# Fitting an antibody to the DRBM domain of ribonuclease 3

How can one antibody surface suit both a helix rich in lysine and arginine and a neighbouring strand that offers backbone groups and hydrophobic side chains? That is the chemical problem at this site on the DRBM domain of ribonuclease 3 from Bifidobacterium longum. All structures and binding outcomes here are computed predictions, not laboratory measurements.

Target sequence: LDWKTSLTVKAHGLGKEEPVYHMEVSGPEYAQIFTARVSLGENGDIIGIGKGSSKRKAQLAAAEAGWKSLDS

Starting antibody Fv: VH: QVQLQQWGAGLLKPSETLSLTCAVYGGSVNRYSWSWIRQPPGKGLEWIGEIFDSGSTNYNPSLKSRVTISVDTSKNQFSLKLSSVTAADTAVYYCARLVLTAELDGLDNWGQGTLVTVSS VL: DVVMTQSPLSLPVTPGEPASISCRSSQSLVDDNGNNVLDWYLQKPGQSPQLLIYLASNRFSGVPDRFSGSGSGTDFTLKISRVEAEDVGVYYCMQMFESPDTFGQGTKVEIK

Predicted structure:
């Protein structure tokens, strides 16, 4: 399973809302940096932050961080 | 379900600024990400750019500084401006919702399209 | 830019028969978790594009089972197991793996 799916499964197992990803991009066109922040539900606190060279890479990193931050 | 309705001026002269608006129904404009795509007559689709829920934007380098995508939260709308148009900018322009989740990834909802013609 | 190349560009089909559309990317679309970051869209005559398949093989909500996506790396295929009249239109593959997002040229499917 990828980290986005793994985080969704863990959140559901804890009775939490679906993960929501918040994107931003920075840096020059030849070296863009995507930052993703993930929360459980639209109004939840940020539980993970990740960066990458693409939207999806940043989201996977955020999901991994979020997964690790959710200890039951 | 989110629904998108778009509008704007359909006929422009060279050097004018193209301006299109997309209204969002069934959801909040500031909670999702949005894209603009165009299709020249008889040709394929070209990605113009996107605006994320953060307000951060990402544009196709082929259009460079001519593109501005923005959000108006008070009207629940987002918009496209393309400056200094030429005949090459003649196309049907689409707005779309960008979704990147574990259960859905892609442009899952599109506006109806707006033909913009730039006179030669 | 990642170049997306579709074949065939025109595909006349007989209703009830299978159809297959190929899409190749100029670089790998595999992410760090092994997902293939490739979407398929259908644009029916006079309509806006609609999402069919995401991440190479996942059907979008409401898309019939006769549509399936497969492939990995740089080679992807969209199959329609039994073509129906409502399936006519132009099919596009699309990648969001590298910026800028890019589409294939389109494959026009029509009834012969």
């Amino acid at each position: 399973l990828d980290w986005k799916t793994s985080l969704t499964v863990k959140a559901h197992g804890l009775g939490k809302e679906e993960p929501v990803y918040h994107m931003e991009v920075s840096g020059p066109e030849y070296a863009q940096i995507f930052t993703a922040r993930v929360s459980l539900g639209e109004n939840g606190d940020i539980i993970g932050i990740g960066k990458g060279s693409s939207k999806r890479k940043a989201q996977l990193a955020a999901a991994e961080a979020g997964w690790k931050s959710l200890d039951s | 379900q989110v629904q998108l309705q778009q509008w704007g001026a359909g006929l422009l002269k060279p050097s004018e600024t193209l301006s299109l608006t997309c209204a969002v129904y069934g959801g909040s404009v500031n909670r999702y990400s949005w894209s603009w795509i165009r299709q020249p007559p008889g040709k394929g689709l070209e990605w113009i750019g996107e605006i994320f829920d953060s307000g951060s934007t990402n544009y196709n380098p082929s259009l460079k500084s001519r593109v501005t995508i923005s959000v108006d939260t008070s009207k629940n709308q987002f918009s496209l401006k393309l400056s200094s148009v030429t005949a090459a900018d003649t196309a049907v322009y689409y707005c779309a919702r960008l979704v990147l989740t574990a259960e859905l990834d892609g442009l899952d909802n599109w506006g109806q399209g707006t033909l913009v013609t730039v006179s030669s | 830019d990642v170049v997306m190349t579709q074949s065939p560009l025109s595909l006349p089909v007989t209703p009830g028969e299978p159809a297959s559309i190929s899409c190749r990317s100029s670089q790998s679309l595999v992410d760090d978790n092994g997902n293939n970051v490739l979407d398929w869209y259908l644009q029916k005559p006079g309509q806006s594009p609609q999402l069919l398949i995401y991440l190479a093989s996942n059907r979008f909500s409401g898309v019939p089972d006769r549509f399936s996506g497969s492939g990995s790396g740089t080679d992807f295929t969209l199959k329609i197991s039994r073509v129906e009249a409502e399936d006519v239109g132009v099919y596009y593959c699309m990648q969001m793996f590298e910026s800028p997002d890019t589409f294939g040229q389109g494959t026009k499917v029509e009834i012969k």

The prefixes H: and L: mark the antibody's heavy and light chains, each numbered sequentially, and unprefixed residues belong to the target. Each round makes replacements in the incumbent, the best design so far, and is compared with it.

## The heavy-chain loops and their surroundings

Problem 1. H:Y32 has no stable contact with the target. What does H:Y32N do?

Solution. Predicted affinity is about the same, and the incumbent stays. Asparagine makes no lasting contact either, so the ring probably contributes little to the interface.

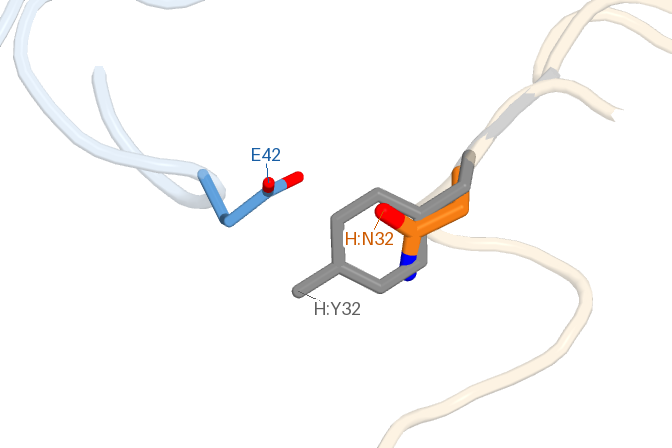
H:Y32N near E42, with the old side chain gray, the new one orange and the target blue. These views use one predicted model apiece and draw its polar contacts as dashes; the text counts only contacts that most of the models share.

Problem 2. H:R31 rests against E42 and forms a salt bridge with it. What follows from H:R31Y?

Solution. Computed binding holds level, and the replacement is not kept. Tyrosine still touches E42 without pairing charges, which suggests that this salt bridge is dispensable.

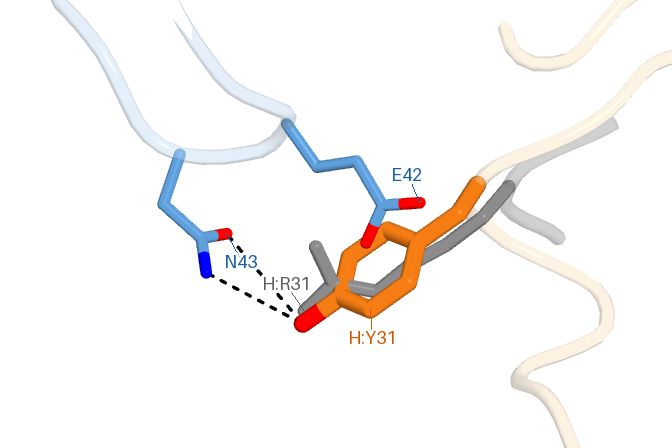
H:R31Y with target residues E42 and N43.

Problem 3. H:E103 sits near E18, another negative charge, while L:D32 has no regular partner. How does H:E103H+L:D32E fare?

Solution. The predicted effect is roughly neutral, so the incumbent stands. Histidine hydrogen-bonds to E18, L:E32 remains unengaged, and L:N35 gains packing against D2. These seemingly helpful contacts do not explain the flat result.

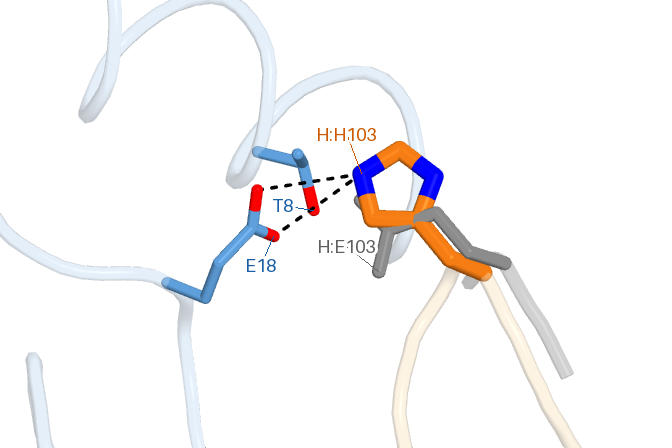
H:E103H with target residues T8 and E18.

Problem 4. H:S54 hydrogen-bonds to the backbone of M23 in the target strand. What happens with H:S54H?

Solution. Predicted binding is essentially unchanged, and serine stays. Histidine trades that bond for contact with H22. Packing of H:F52 on F34 and H:D53 on H22 is lost, while L:M96 reaches K55. The gains and losses may cancel.

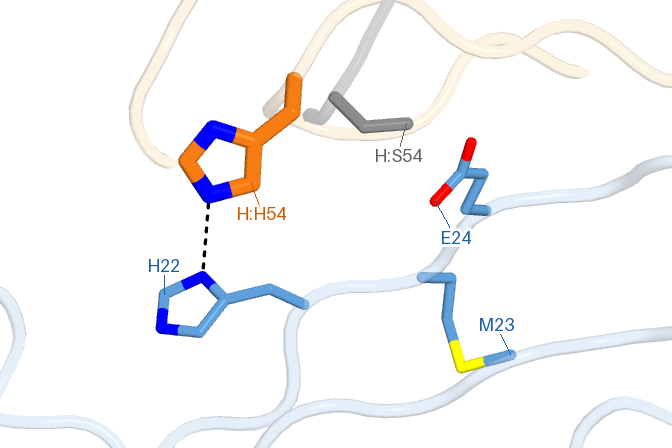
H:S54H with target residues H22, M23 and E24.

Problem 5. H:L100, in CDR-H3, lies against Q59 on the basic helix. What is the effect of H:L100K?

Solution. Predicted affinity is far lower, and leucine is retained. Lysine instead touches Y21 and forms a salt bridge with E42, while L:N33 loses its bond to the W3 backbone. A positive charge probably fits poorly beside this helix, and the new ion pair does not appear to compensate.

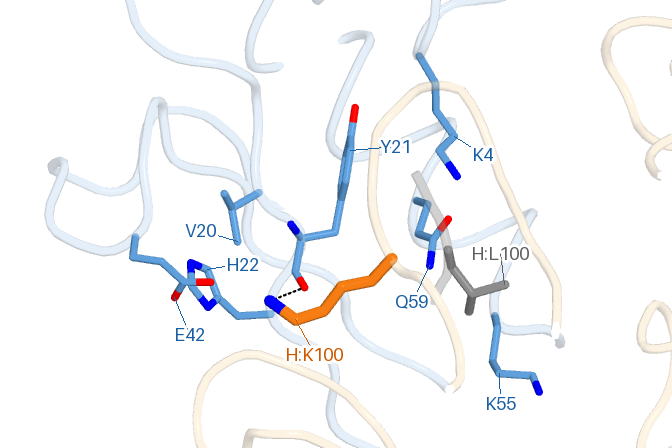
H:L100K among target residues including Y21, E42, K55 and Q59.

## CDR-L3 and CDR-H2

Problem 6. In CDR-L3, L:F97 contacts K57 and L:S99 only grazes Q32. What does L:F97Y+L:S99T do?

Solution. The modelled interaction gets stronger, and this becomes the incumbent. Tyrosine lies against S54 and R56, while threonine both packs against Q32 and hydrogen-bonds to it. The added hydroxyl and methyl groups may improve the fit to this polar surface, but their contributions cannot be separated.

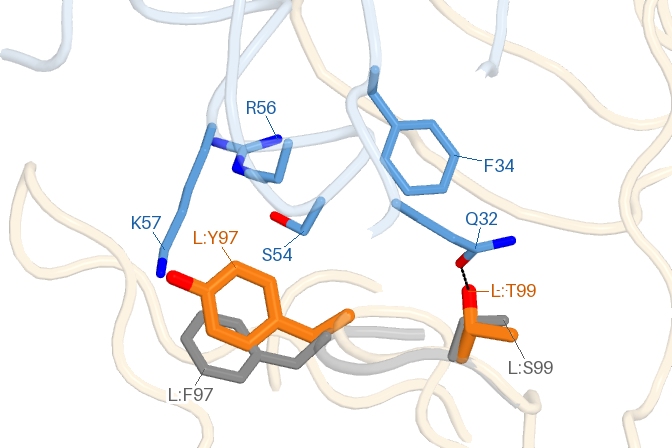
L:F97Y+L:S99T with target residues Q32, F34, S54, R56 and K57.

Problem 7. H:R31 touches E42, and H:F52 nestles among M23, V25, F34 and K55. L:D31 pairs with R56 and touches L60, while L:T99 bonds to Q32. How does H:R31E+H:F52L+L:D31G+L:T99L fare?

Solution. Computed binding goes down sharply, and the set is dropped. The complex is too uncertain for contacts to be read. Losing the aromatic ring or the salt bridge to R56 could plausibly be responsible.

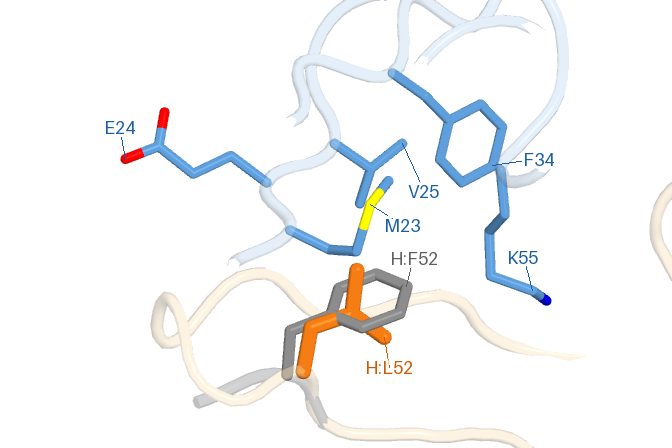
H:F52L, overlaid on the incumbent's pose, with target residues M23, V25, F34 and K55.

Problem 8. H:D53 hydrogen-bonds to H22 and the M23 backbone. H:S56 touches E24 and bonds to the V25 backbone. What follows from H:D53L+H:S56N?

Solution. Predicted binding is much weaker, so the incumbent remains. No reliable arrangement emerges. Leucine's side chain cannot form hydrogen bonds and asparagine is longer than serine, so either might spoil the match to the strand.

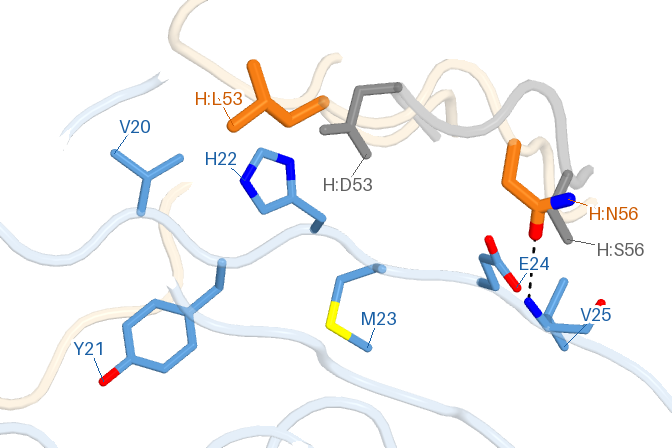
H:D53L+H:S56N beside target residues V20 through V25.

Problem 9. H:N58 hydrogen-bonds to Q32, and L:Y97 rests on S54 and R56. What happens with H:N58I+L:Y97W?

Solution. The predicted effect is strongly negative, and neither is kept. Isoleucine touches Q32 and F34, tryptophan touches R56 and K57, and L:T99 lets go of Q32. Leaving Q32 without these hydrogen-bond partners may be costly, as may tryptophan's bulk.

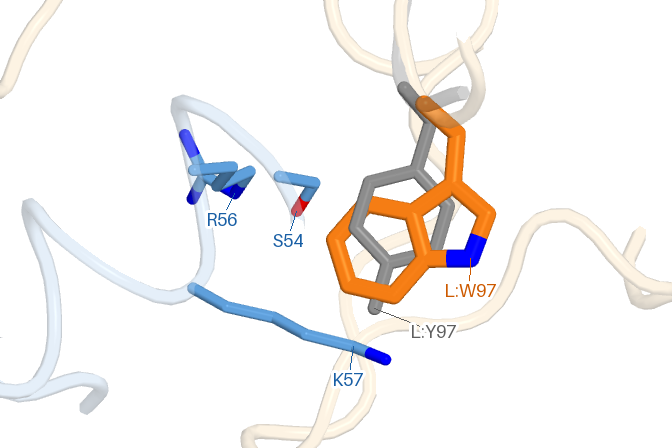
L:Y97W with target residues S54, R56 and K57.

Problem 10. H:R31 touches E42, H:E50 forms a salt bridge with K55, H:S54 bonds to the M23 backbone, and L:T99 bonds to Q32. What does H:R31K+H:E50Y+H:S54A+L:T99D do?

Solution. Predicted affinity is lower, and the incumbent stays. Lysine still touches E42, tyrosine meets K55 without balancing its charge, alanine only brushes the strand, and aspartate lies against F34. H:N58 loses its bond to Q32, although L:E98 gains a salt bridge with K57. The missing charge pair at K55 is one plausible cause among several.

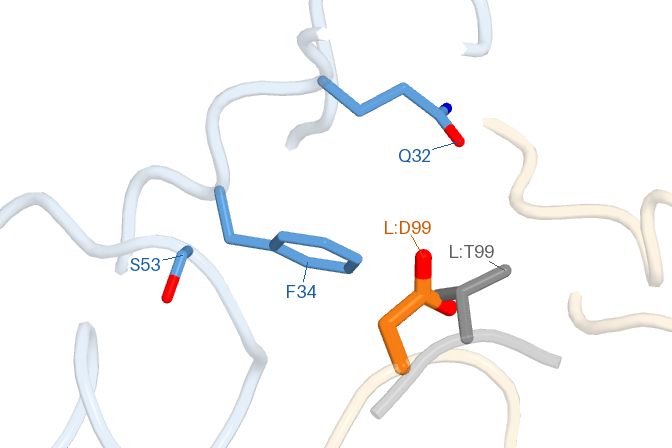
L:T99D with target residues Q32, F34 and S53.

## CDR-H1, CDR-L1 and their neighbours

Problem 11. H:S33 makes no consistent contact with the target. What is the effect of H:S33F?

Solution. Computed binding goes up, giving a new incumbent. Phenylalanine settles against M23, whose flexible, sulfur-containing side chain suits aromatic rings. Elsewhere H:S56 packs against V25, H:L98 meets K55, and the H:L100 backbone bonds to Q59, while L:T99 releases Q32 and L:Y97 loses packing on S54. The ring probably fills space that serine leaves empty and seats the heavy chain more snugly.

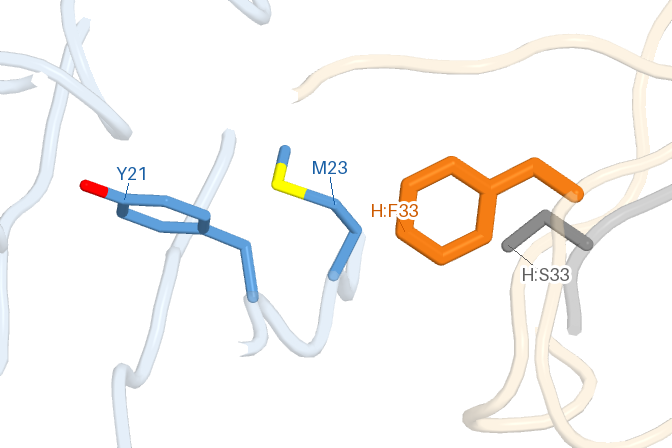
H:S33F with target residues Y21 and M23.

Problem 12. L:N35 hydrogen-bonds to D2, and L:L55, in CDR-L2, lightly brushes R56. How does L:N35Q+L:L55A fare?

Solution. The modelled interaction gets weaker, and both are discarded. Glutamine bonds to R56 instead, and alanine has no stable partner. L:T99 regains Q32, but L:D31 loses L60, L:V37 loses R56, and L:N33 loses its bond to the W3 backbone. This suggests a loosened CDR-L1.

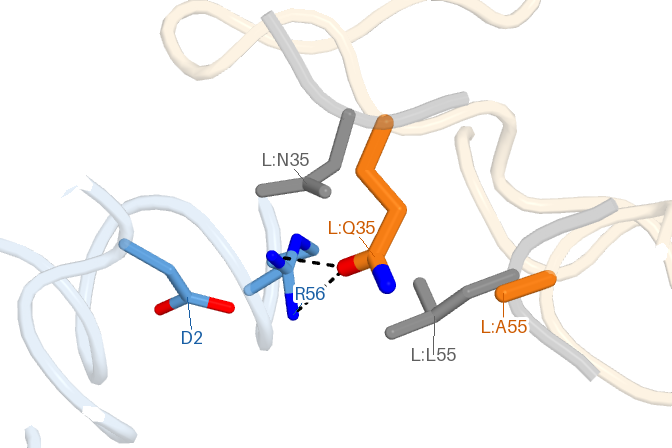
L:N35Q+L:L55A with target residues D2 and R56.

Problem 13. H:R31 touches E42, L:D32 is unengaged, and L:N35 bonds to D2. L:Y97 now contacts R56 and K57, and its backbone bonds to S54. What follows from H:R31D+L:D32S+L:N35Y+L:Y97H?

Solution. Predicted binding is stronger, and all four enter the incumbent. L:Y35 lies against L1 and D2, L:S32 skims L60, and L:H97 keeps only the backbone bond. H:D31 sits near the like-charged E42. New packing at the target's N-terminus may outweigh that repulsion, though no single replacement can be credited.

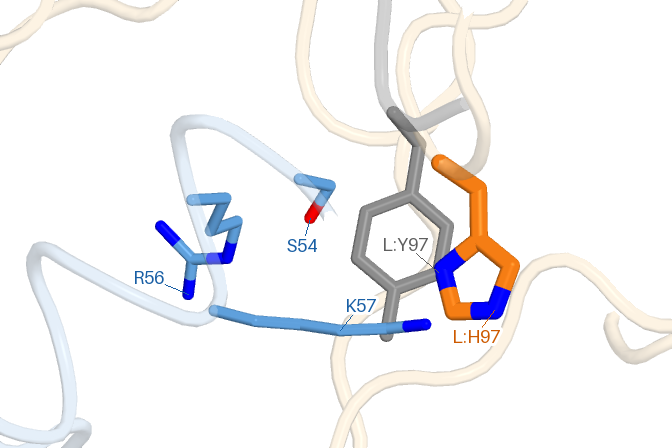
L:Y97H with target residues S54, R56 and K57.

## Around K55 and Q59

Problem 14. H:L100 and L:M96 both press against K55, and the H:L100 backbone bonds to Q59. What happens with H:L100K+L:M96V?

Solution. Predicted affinity is much lower, and the pair is rejected. The antibody has no dependable placement. Repulsion between the new lysine and K55 would agree with round 5, although the shorter valine may also contribute.

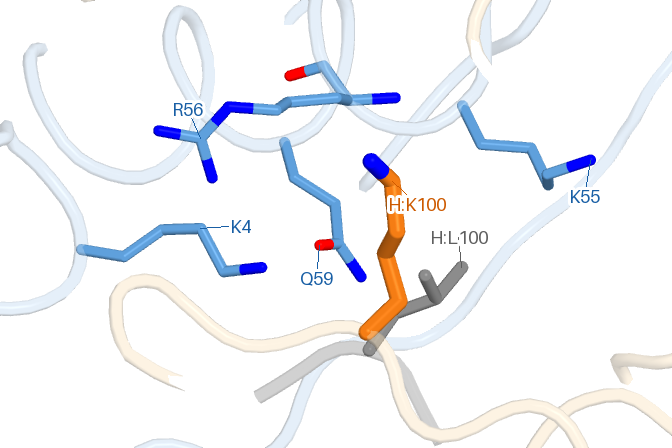
H:L100K, overlaid on the incumbent's pose, with target residues K4, K55, R56 and Q59.

Problem 15. H:D31 lies near E42, and H:S54 engages E24 and the M23 backbone. H:L98 and H:L100 touch K55, the latter also bonding to Q59. What does H:D31G+H:S54F+H:L98I+H:L100D do?

Solution. Computed binding goes far down, leaving the incumbent in place. The new contacts cannot be assigned with confidence. H:L100 may need to stay nonpolar even beside a basic helix, but the other replacements cloud that inference.

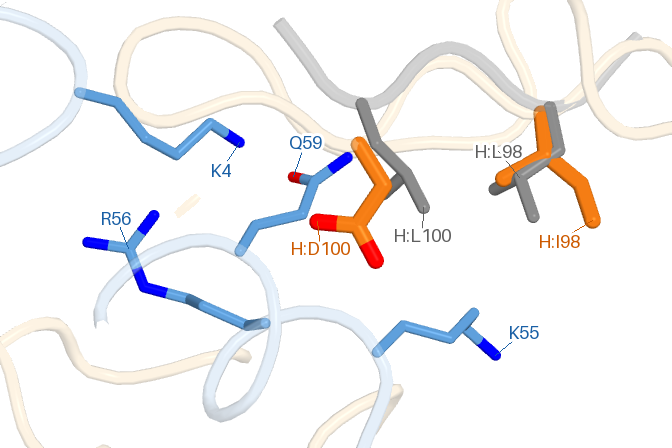
H:L98I+H:L100D, overlaid on the incumbent's pose, with target residues K4, K55, R56 and Q59.

## The target's strand and N-terminus

Problem 16. H:D53 bonds to H22 and the M23 backbone. L:N33 touches D2 and L60 and bonds to the W3 backbone, L:Y35 covers L1 and D2, and L:F60 has no regular contact. How does H:D53P+L:N33D+L:Y35E+L:F60A fare?

Solution. The modelled interaction gets far weaker, and nothing is carried forward. The binding geometry is unresolved. Proline removes a polar side chain facing the strand, and the new acidic residues could repel D2.

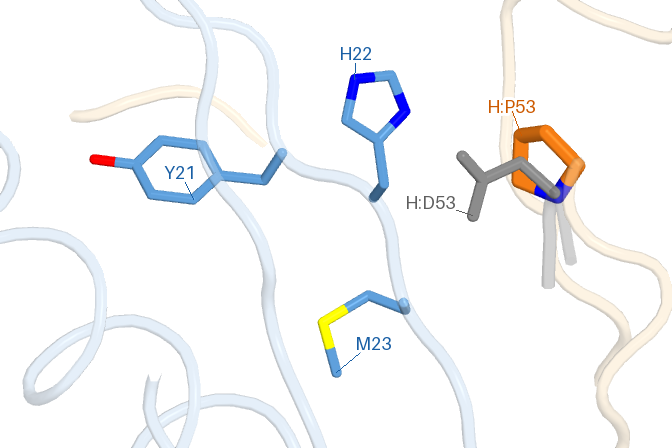
H:D53P, overlaid on the incumbent's pose, with target residues Y21, H22 and M23.

Problem 17. H:F33 rests on M23, L:N33 engages D2, W3 and L60, L:Y35 covers L1 and D2, and the L:H97 backbone bonds to S54. What is the effect of H:F33L+L:N33Y+L:Y35D+L:H97Y?

Solution. Predicted binding is far weaker, and the incumbent holds. Leucine still touches M23. L:Y33 bonds to W3, though no longer to its backbone, and L:Y97 contacts K57. L:D35 pairs with R56 but sits near the negative D2. That repulsion may matter, as may the lost contacts of H:L98 with K55, L:D31 with L60, and L:E98 with K57.

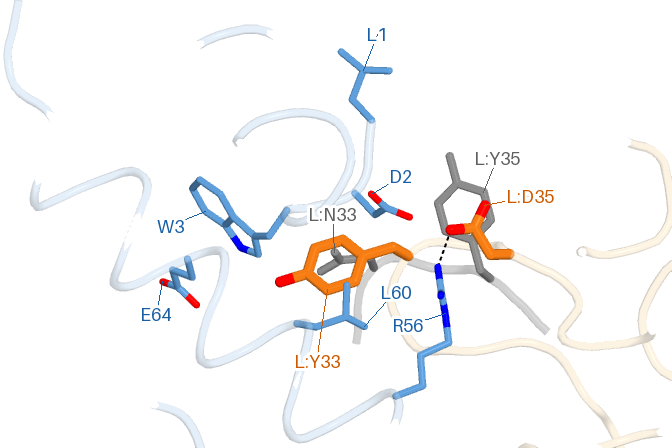
L:N33Y+L:Y35D with target residues including L1, D2, W3, R56 and L60.

## The whole interface

The best design comes from round 13, and its predicted affinity is far higher than that of the start. It carries H:R31D+H:S33F+L:D32S+L:N35Y+L:F97H+L:S99T.

Final antibody Fv: VH: QVQLQQWGAGLLKPSETLSLTCAVYGGSVNDYFWSWIRQPPGKGLEWIGEIFDSGSTNYNPSLKSRVTISVDTSKNQFSLKLSSVTAADTAVYYCARLVLTAELDGLDNWGQGTLVTVSS VL: DVVMTQSPLSLPVTPGEPASISCRSSQSLVDSNGYNVLDWYLQKPGQSPQLLIYLASNRFSGVPDRFSGSGSGTDFTLKISRVEAEDVGVYYCMQMHETPDTFGQGTKVEIK

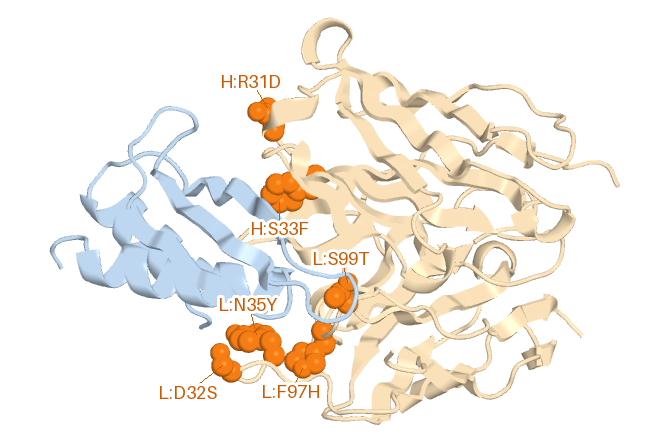
The final complex, with the target pale blue, the antibody pale orange and side chains that differ from the start as orange spheres.

Along the target strand, the predictions favor aromatic packing on M23 from H:F33 and H:F52, with H:S33F the only gain traced to a single replacement. They also favor compact hydrogen-bonding side chains at H:D53 and H:S56, and at H:N58 opposite Q32, although this evidence comes from combined replacements.

At the basic helix, the favored design combines acidic partners with nonpolar packing. H:E50 and L:D101 pair with K55, L:D31 and H:D105 with R56, and L:E98 with K57, while H:L98, H:L100 and L:M96 pack around K55. Of these, only H:L100 is tested alone. At the N-terminus, the predictions favor an aromatic L:Y35 and a small amide at L:N33, whose bond to the W3 backbone disappears in several variants with weaker predicted binding.

H:31, H:32 and H:103 appear tolerant, and an extra salt bridge or hydrogen bond does not guarantee a gain. The predictions argue against charge at H:100, especially lysine, and more tentatively against placing acids beside D2, removing the acidic partners of K55 and R56, or putting nonpolar residues at H:53 and H:58.